# Point mutations in a nanobody designed against a MoaD/ThiS family protein

A binder that covers an oily patch of protein must displace water from nonpolar side chains and from the polar backbone between them, and the two call for different chemistry. This was the problem posed by a MoaD/ThiS family protein from a Planctomycetaceae bacterium, where the site consisted mainly of loops and strands rich in leucine, proline and aromatic residues. All structures and outcomes described here were computed, and no affinity was measured.

Target sequence (possibly one domain of the protein): MRIHVELPSSLLHESGATPQISVTASSPLDAVQQLGRRFPQLEKRLFDSEGHLFPYLTMLHNGHPLLPAQMRAVACQDGDKLEIMTLAGGG

Starting nanobody sequence: QVKLEESGGGSVQTGGSLRLTCAASGRIKSILNMGWFRQAPGKEREFVSGINLSDGSTGYADSVKGRFTISRDNAKNTVDLQMNSLKPEDTAIYYCAAIIEVSTRSGTEVELYWGQGTQVTVSS

A model of the two together, with the target as the first chain:
Amino acid sequence: MRIHVELPSSLLHESGATPQISVTASSPLDAVQQLGRRFPQLEKRLFDSEGHLFPYLTMLHNGHPLLPAQMRAVACQDGDKLEIMTLAGGG
Amino acid sequence: QVKLEESGGGSVQTGGSLRLTCAASGRIKSILNMGWFRQAPGKEREFVSGINLSDGSTGYADSVKGRFTISRDNAKNTVDLQMNSLKPEDTAIYYCAAIIEVSTRSGTEVELYWGQGTQVTVSS
Repeated sequence: MRIHVELPSSLLHESGATPQISVTASSPLDAVQQLGRRFPQLEKRLFDSEGHLFPYLTMLHNGHPLLPAQMRAVACQDGDKLEIMTLAGGG
Repeated sequence: QVKLEESGGGSVQTGGSLRLTCAASGRIKSILNMGWFRQAPGKEREFVSGINLSDGSTGYADSVKGRFTISRDNAKNTVDLQMNSLKPEDTAIYYCAAIIEVSTRSGTEVELYWGQGTQVTVSS
């Protein structure tokens, strides 16, 4: 499934990533894990050293907030929008 | 019209403690994350601590780990930041921030909100 991921500017500094990135993924968690593998600086900003998403991140799937358990369980559909929000990006 | 209000700031001596509270009020469907940032004179605003209100997980900046504890009150839309072993380097304006789901006529919206800040001063 082709997923359109939107990232806040605070996550993009010196990462090489763009504010909107398409990935082929089966779930929202799969999508952000692929972005972390592609962009090492983004990985450091998304995941702690144990591989868990930082608690100050919120993920919206087609405008709806995802609970942490839903990030793995929700199946993506083609054209889905995934938006990442962060407390760290206030500004 | 969601509002975040900080309280508990003030002046203390090095080694002292303060407890900050952030209260969210207004037309709120749910609060997804709350946290604290700080800005010292001449420096950029930096992350201090945050909590995910759906699963209770917490995060801290390295500079405050072991000294600061974030917690939530399950009965209220509030979070506290307990600040122990304070240092002059902790002197800053402390801001509460939250990602909040609000109901609108077109459905729900998720937005980032900021408080006005509360001053913490740690003297040597």

Residues were numbered sequentially along each chain, without an antibody numbering scheme. In the starting model, Asn33 of the binder's CDR1 hydrogen-bonded to target Thr58 and to the backbone of target Pro55 and Leu57. In CDR3, Ile99 lay across target Thr58, Met85, Thr86 and Leu87, while Val110 met target Leu60, Pro65 and Met85. Framework residues Phe37 and Phe47 covered target Leu87, Ala88 and Tyr56.

Each mutation was made in the binder and judged against the template, meaning the best design up to that point.

## Ser57Arg

Ser57 in CDR2 only grazed target Pro55. With arginine in its place, predicted affinity was higher, and the mutant became the template. Arg57 rested against Pro55 and hydrogen-bonded to the backbone of target Leu53, while binder Asn52 gained a bond to the Pro55 backbone. The longer side chain probably helped by carrying a polar tip to a part of the target that serine could not reach.

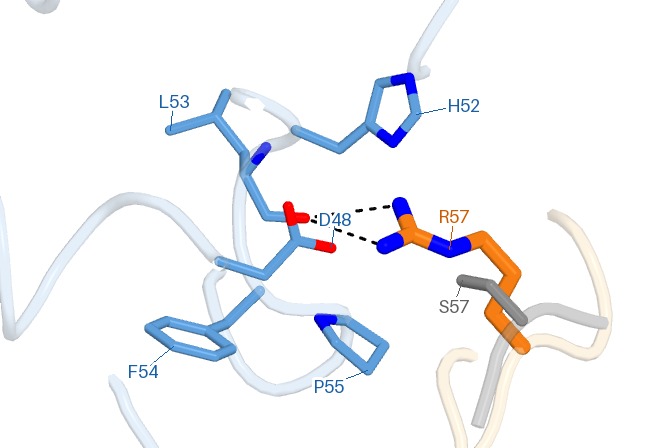
Ser57Arg beside target His52, Leu53, Phe54 and Pro55, with the old side chain in gray, the new one in orange and target residues in blue. In every panel, a dashed line is a polar contact in that particular model; the text counts only contacts that most of the models share.

## Ile31Val

Ile31 in CDR1 had no persistent contact with the target. Shortening it to valine left predicted affinity about the same, and the template was kept. Val31 also stayed clear of the target, so the missing methyl group presumably had no part in the interface.

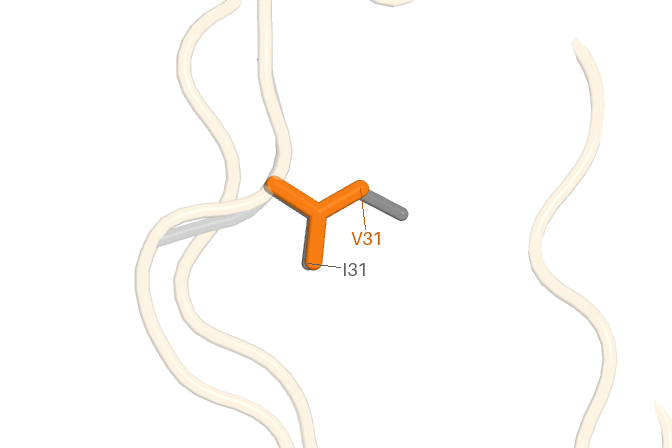
Ile31Val, with no target residue near enough to be drawn.

## Asp55Thr

Asp55 in CDR2 lay against Pro68, in a helix of the target. Threonine here was predicted to impair binding and was not retained. Thr55 still touched Pro68, although binder Asn52 lost its hydrogen bond to the backbone of target Pro55. The branched side chain may have suited the CDR2 turn less well than aspartate, but the contacts alone did not establish a cause.

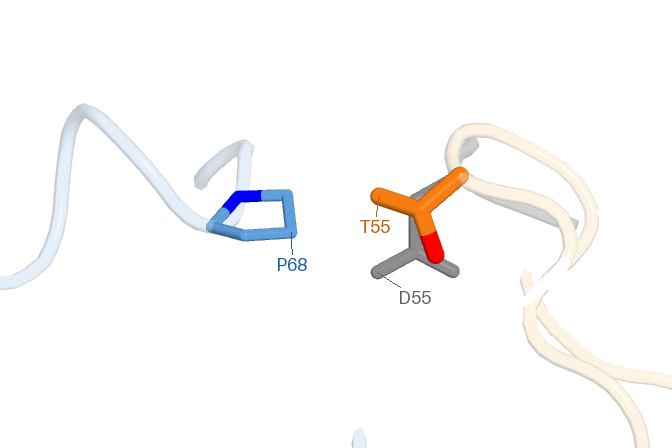
Asp55Thr next to target Pro68.

## Arg57Met

Arg57 bonded to the backbone of target Leu53 and leaned on target Pro55. Its replacement by methionine was predicted to destabilize the complex, so arginine stayed. Met57 made no bond to Leu53 and scarcely reached Pro55. Binder Leu112 gained contact with target Leu87, but binder Asn33 lost contact with target Tyr56, and the Asn52 backbone bond disappeared. Methionine is long and flexible but has no polar tip, which suggested that length alone was insufficient here.

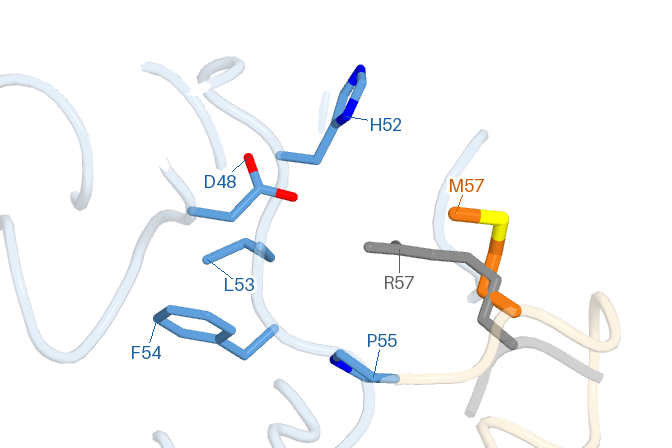
Arg57Met beside target His52, Leu53, Phe54 and Pro55.

## Asn33Pro

In the template, Asn33 hydrogen-bonded to target Thr58 and the Leu57 backbone, and touched target Tyr56 and Leu87. Proline made no appreciable difference to predicted affinity and was not adopted. Pro33 gave up the hydrogen bonds but kept both packing contacts, and binder Leu112 settled against Leu87. The compact, nonpolar ring may have fitted this hydrophobic spot well enough to offset the lost bonds.

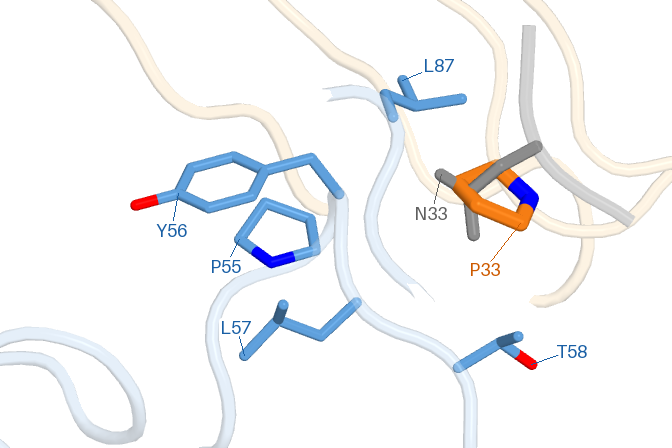
Asn33Pro among target Pro55, Tyr56, Leu57, Thr58 and Leu87.

## Ser30Ile

Ser30 in CDR1 made no lasting contact with the target. The isoleucine mutant was predicted to bind about as well as the template, which remained in place. Ile30 found no partner either. Binder Leu32 lost contact with target Thr58, and binder Asn52 lost its bond to the target Pro55 backbone, so neither interaction appeared to be essential.

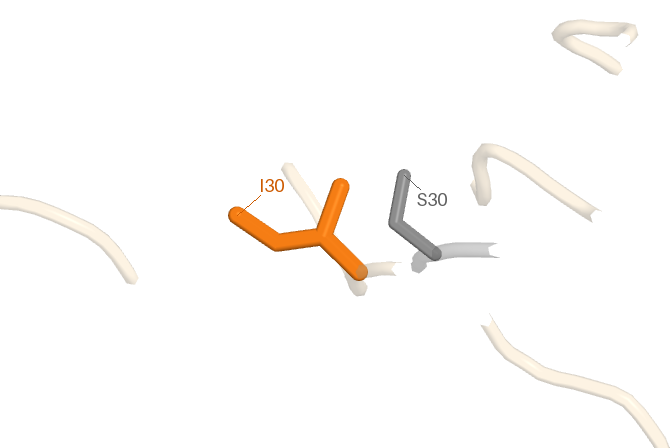
Ser30Ile, with no target residue within drawing range.

## Arg57Tyr

Arg57, with its bond to the target Leu53 backbone and its contact with target Pro55, was next exchanged for tyrosine. Predicted affinity was essentially unchanged, and arginine was retained. Tyr57 packed against target Asp48, His52 and Pro55 and hydrogen-bonded to Asp48 and His52. Elsewhere, binder Leu112 gained a contact, while Leu32, Asn33 and Asn52 lost some of theirs. Together with the serine and methionine results, this suggested that position 57 needed reach and a hydrogen-bonding tip, with positive charge optional.

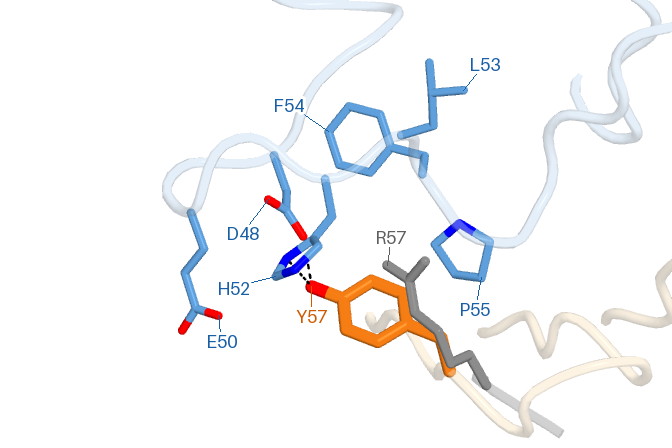
Arg57Tyr beside target Asp48, His52, Leu53 and Pro55.

## Asn33Asp

Asn33 sat against target Tyr56 and Leu87 and bonded to target Thr58 and the Leu57 backbone. Conversion to aspartate was predicted to impair binding severely, and the mutant was discarded. No reliable pose was obtained, so its contacts could not be assigned. Because proline had been tolerated, lost hydrogen bonds were an unlikely explanation by themselves. More plausibly, a negative charge was costly to bury among nonpolar side chains and backbone carbonyls.

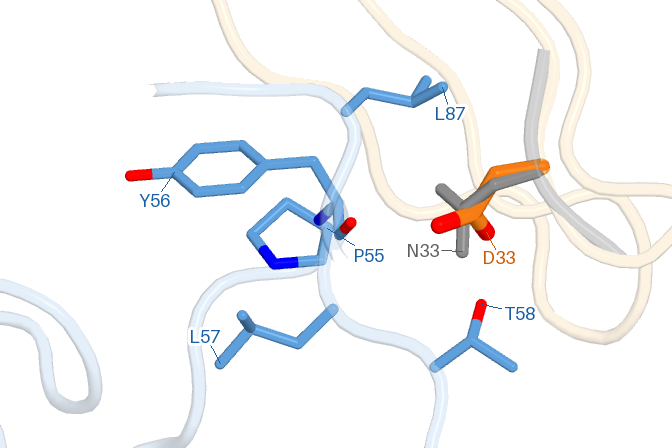
Asn33Asp, drawn on the template's pose, with target Pro55, Tyr56, Leu57, Thr58 and Leu87.

## Ala97Ser

Ala97, at the base of CDR3, made only marginal contact with target Leu87. Serine was predicted to stabilize the complex greatly, and this mutant became the template. Ser97 packed against Leu87 and hydrogen-bonded to its backbone. Binder Leu112 and Trp114 gained contacts with target Leu87 and Ala88, respectively, although binder Leu32 and Asn33 lost interactions with target Thr58 and Asn33 drew away from target Tyr56. The hydroxyl probably satisfied a backbone group at little cost in space, securing the target's C-terminal segment against the nanobody.

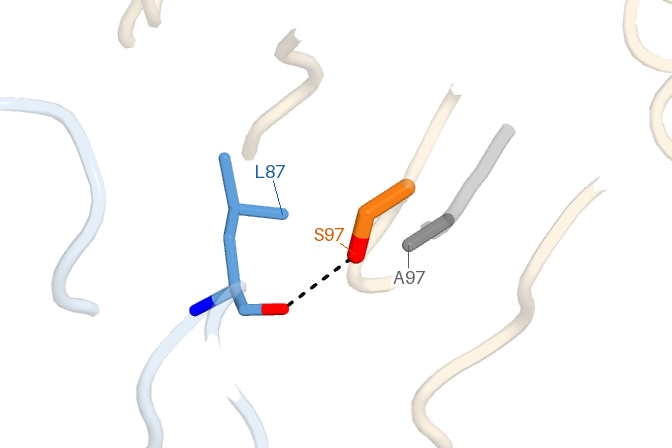
Ala97Ser next to target Leu87.

## Ser97Asp

The newly introduced Ser97, which touched target Leu87 and bonded to its backbone, was changed to aspartate. Predicted affinity was much lower, so serine was kept. Asp97 still touched Leu87 but bonded to the backbone of target Ala88 instead. Binder Leu32 and Asn33 recovered their earlier contacts, while Asn33 lost a bond to the target Pro55 backbone. A single hydrogen bond probably could not repay the cost of stripping water from a carboxylate in such nonpolar surroundings.

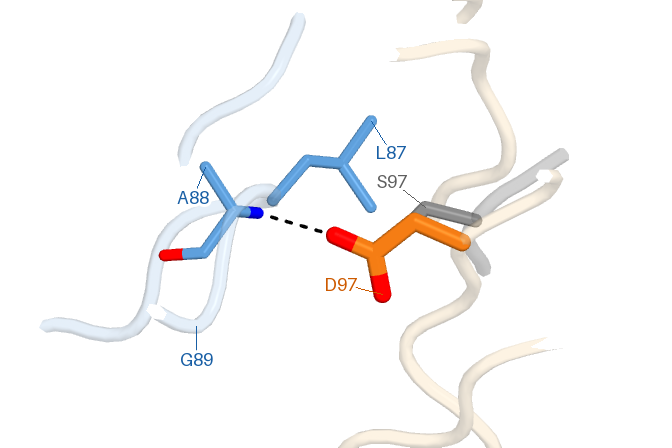
Ser97Asp beside target Leu87, Ala88 and Gly89.

## Gly50His

Gly50, at the start of CDR2, lay just within reach of target Pro55. Histidine was predicted to destabilize the complex markedly and was rejected. His50 pressed against target Pro55, Tyr56 and Leu87, and binder Leu32, Asn33 and Asn52 picked up interactions. However, binder Asn33 and Arg57 lost their bonds to the backbone of target Leu57 and Leu53, and binder Phe47 lost contact with Tyr56. The ring seemed to wedge into space that the target needed for a close approach.

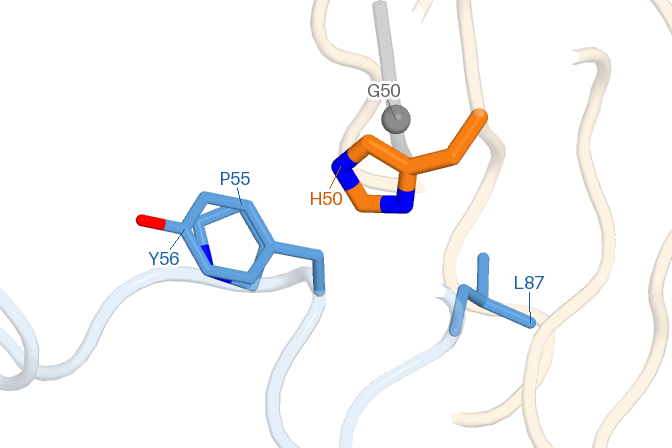
Gly50His among target Pro55, Tyr56 and Leu87.

## Gly50Asp

Gly50, with its faint contact to target Pro55, was also replaced by aspartate. This mutation was predicted to impair binding strongly, and glycine remained. The binder adopted a different pose, in which Asp50 merely brushed target Arg38. As with histidine, the original arrangement apparently had too little room for the side chain, and burial of a charge may have added to the penalty.

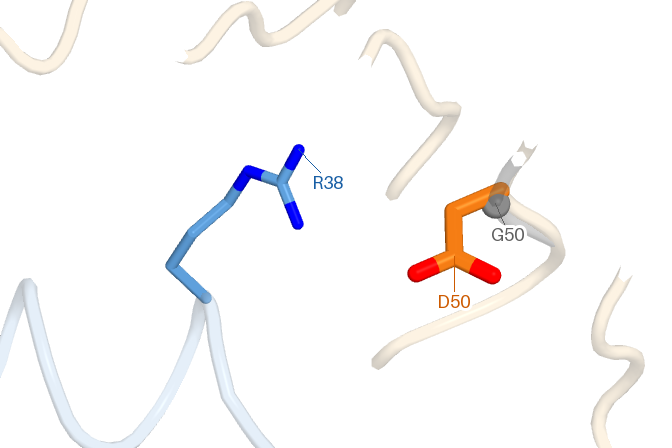
Gly50Asp near target Arg38, with the template binder laid onto the mutant's pose.

## Gly59Ile

Gly59 in CDR2 also had only a glancing contact with target Pro55. Isoleucine was predicted to improve binding, and the mutant was carried forward as the template. Ile59 packed against target Phe54, Pro55 and Tyr56. Binder Asn33 regained its bond to target Thr58, and binder Arg57 its contact with Pro55. Unlike position 50, this glycine appeared to border free space, where a hydrocarbon side chain could cover the target's rings without displacing its neighbors.

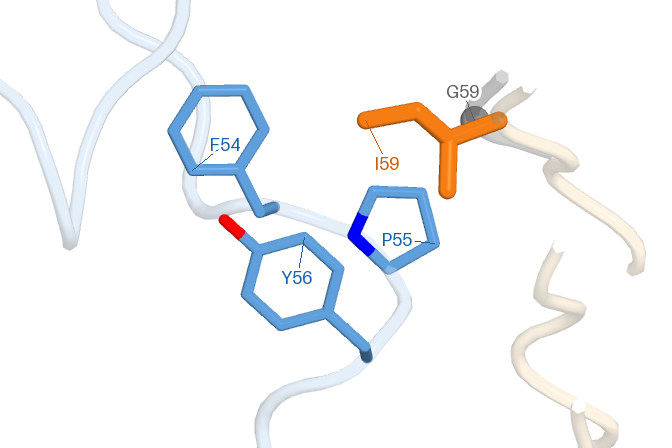
Gly59Ile beside target Phe54, Pro55 and Tyr56.

## Ser97Arg

Ser97, still bonded to the backbone of target Leu87, was replaced by arginine. Predicted affinity fell steeply, and the template was unchanged. The mutant yielded no dependable model of the complex. Arginine was probably too large for this position and, like aspartate, brought a charge to a sheltered part of the interface.

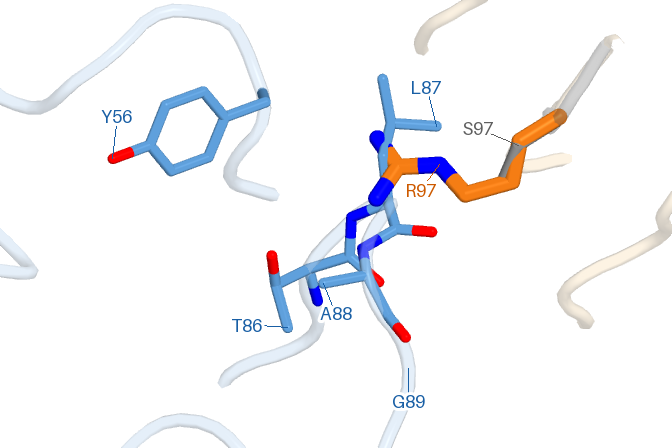
Ser97Arg, drawn on the template's pose, with target Tyr56, Thr86, Leu87, Ala88 and Gly89.

## Leu112Thr

Leu112 in CDR3 rested on target Leu87. Threonine had little effect on predicted affinity, and leucine was kept. Thr112 maintained that contact, touched target Gly89 and hydrogen-bonded to the backbone of target Thr86. The new bond may simply have balanced the loss of nonpolar bulk.

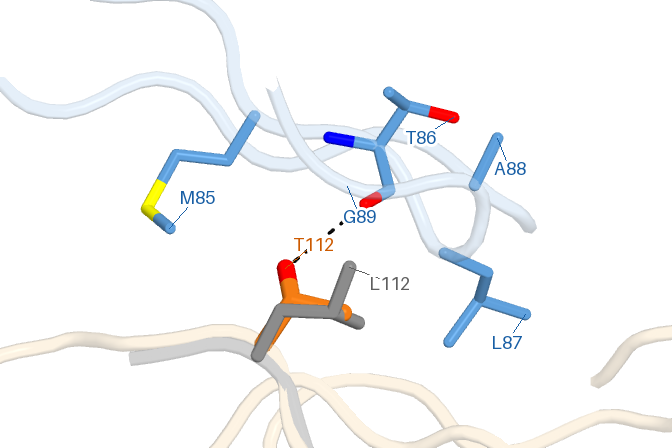
Leu112Thr beside target Thr86, Leu87, Ala88 and Gly89.

## Glu111Asp

Glu111 in CDR3 only skimmed target Met85. The shorter aspartate was predicted neither to improve nor to impair binding noticeably, and it was not adopted. Asp111 made the same slight contact, consistent with a side chain that contributed little to the interface.

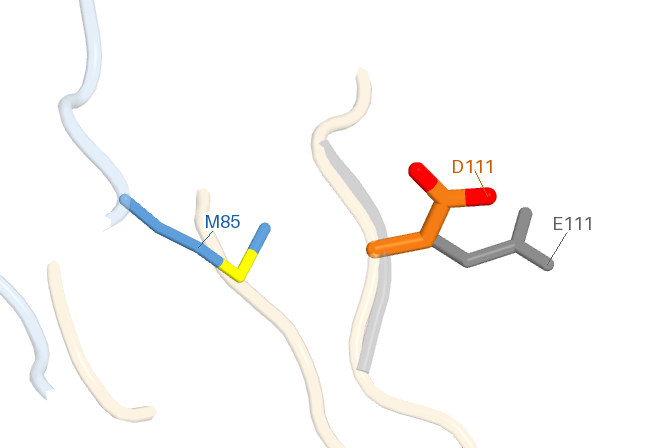
Glu111Asp near target Met85.

## Glu111Gly

The side chain of Glu111, which hardly touched target Met85, was then removed altogether. Predicted affinity again stayed close to that of the template, which was retained. Gly111 remained at the fringe of Met85, and binder Trp114 lost contact with target Ala88. Neither charge nor length seemed to matter much at position 111.

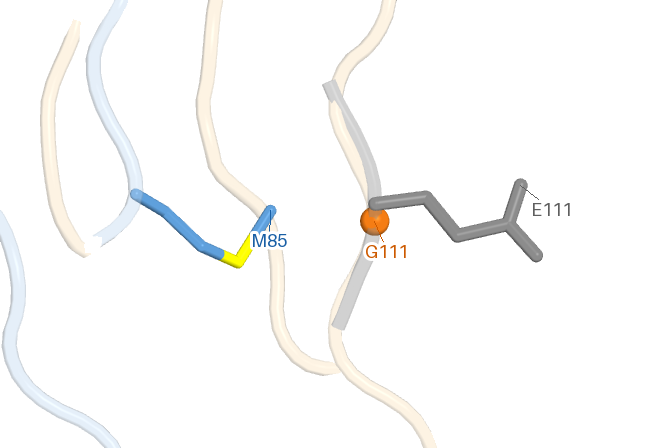
Glu111Gly near target Met85.

## What the predictions favored at this site

The best design combined Ser57Arg, Ala97Ser and Gly59Ile. Its interface was modelled with confidence, and its predicted affinity was much higher than that of the starting nanobody.

Final nanobody sequence: QVKLEESGGGSVQTGGSLRLTCAASGRIKSILNMGWFRQAPGKEREFVSGINLSDGRTIYADSVKGRFTISRDNAKNTVDLQMNSLKPEDTAIYYCSAIIEVSTRSGTEVELYWGQGTQVTVSS

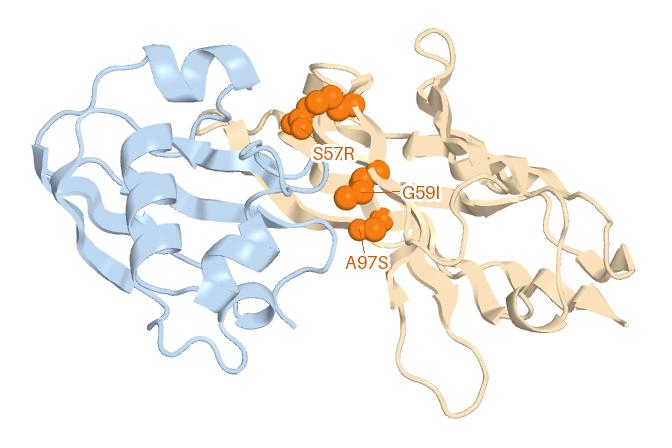
The whole final complex, with the target in pale blue, the binder in pale orange and side chains that differ from the start as orange spheres.

Two stretches of the target carried most of the modelled interface. Along target Met85 to Ala88, the predictions favored a small, neutral hydroxyl at binder position 97, bonded to the Leu87 backbone. Binder Phe37, Ile99, Val110, Leu112 and Trp114 supplied the surrounding nonpolar cover, although of these only Leu112 was varied, and it tolerated threonine.

Along target Leu53 to Thr58, the predictions favored a hydrophobic side chain such as isoleucine at binder position 59, over target Phe54, Pro55 and Tyr56. Binder position 57 did best with a long side chain ending in a hydrogen-bonding group, either arginine or tyrosine. Position 33 accepted the compact, uncharged asparagine or proline, and aspartate was preferred to threonine at position 55.

The changes to avoid, according to the predictions, were aspartate at binder positions 33, 50 or 97, arginine at 97, and histidine at 50, where glycine did best. The mutations tested at positions 30, 31 and 111 made little difference. Overall, the models favored filling free nonpolar space and pairing with the target's backbone, while keeping charge and excess bulk out of the center of the interface.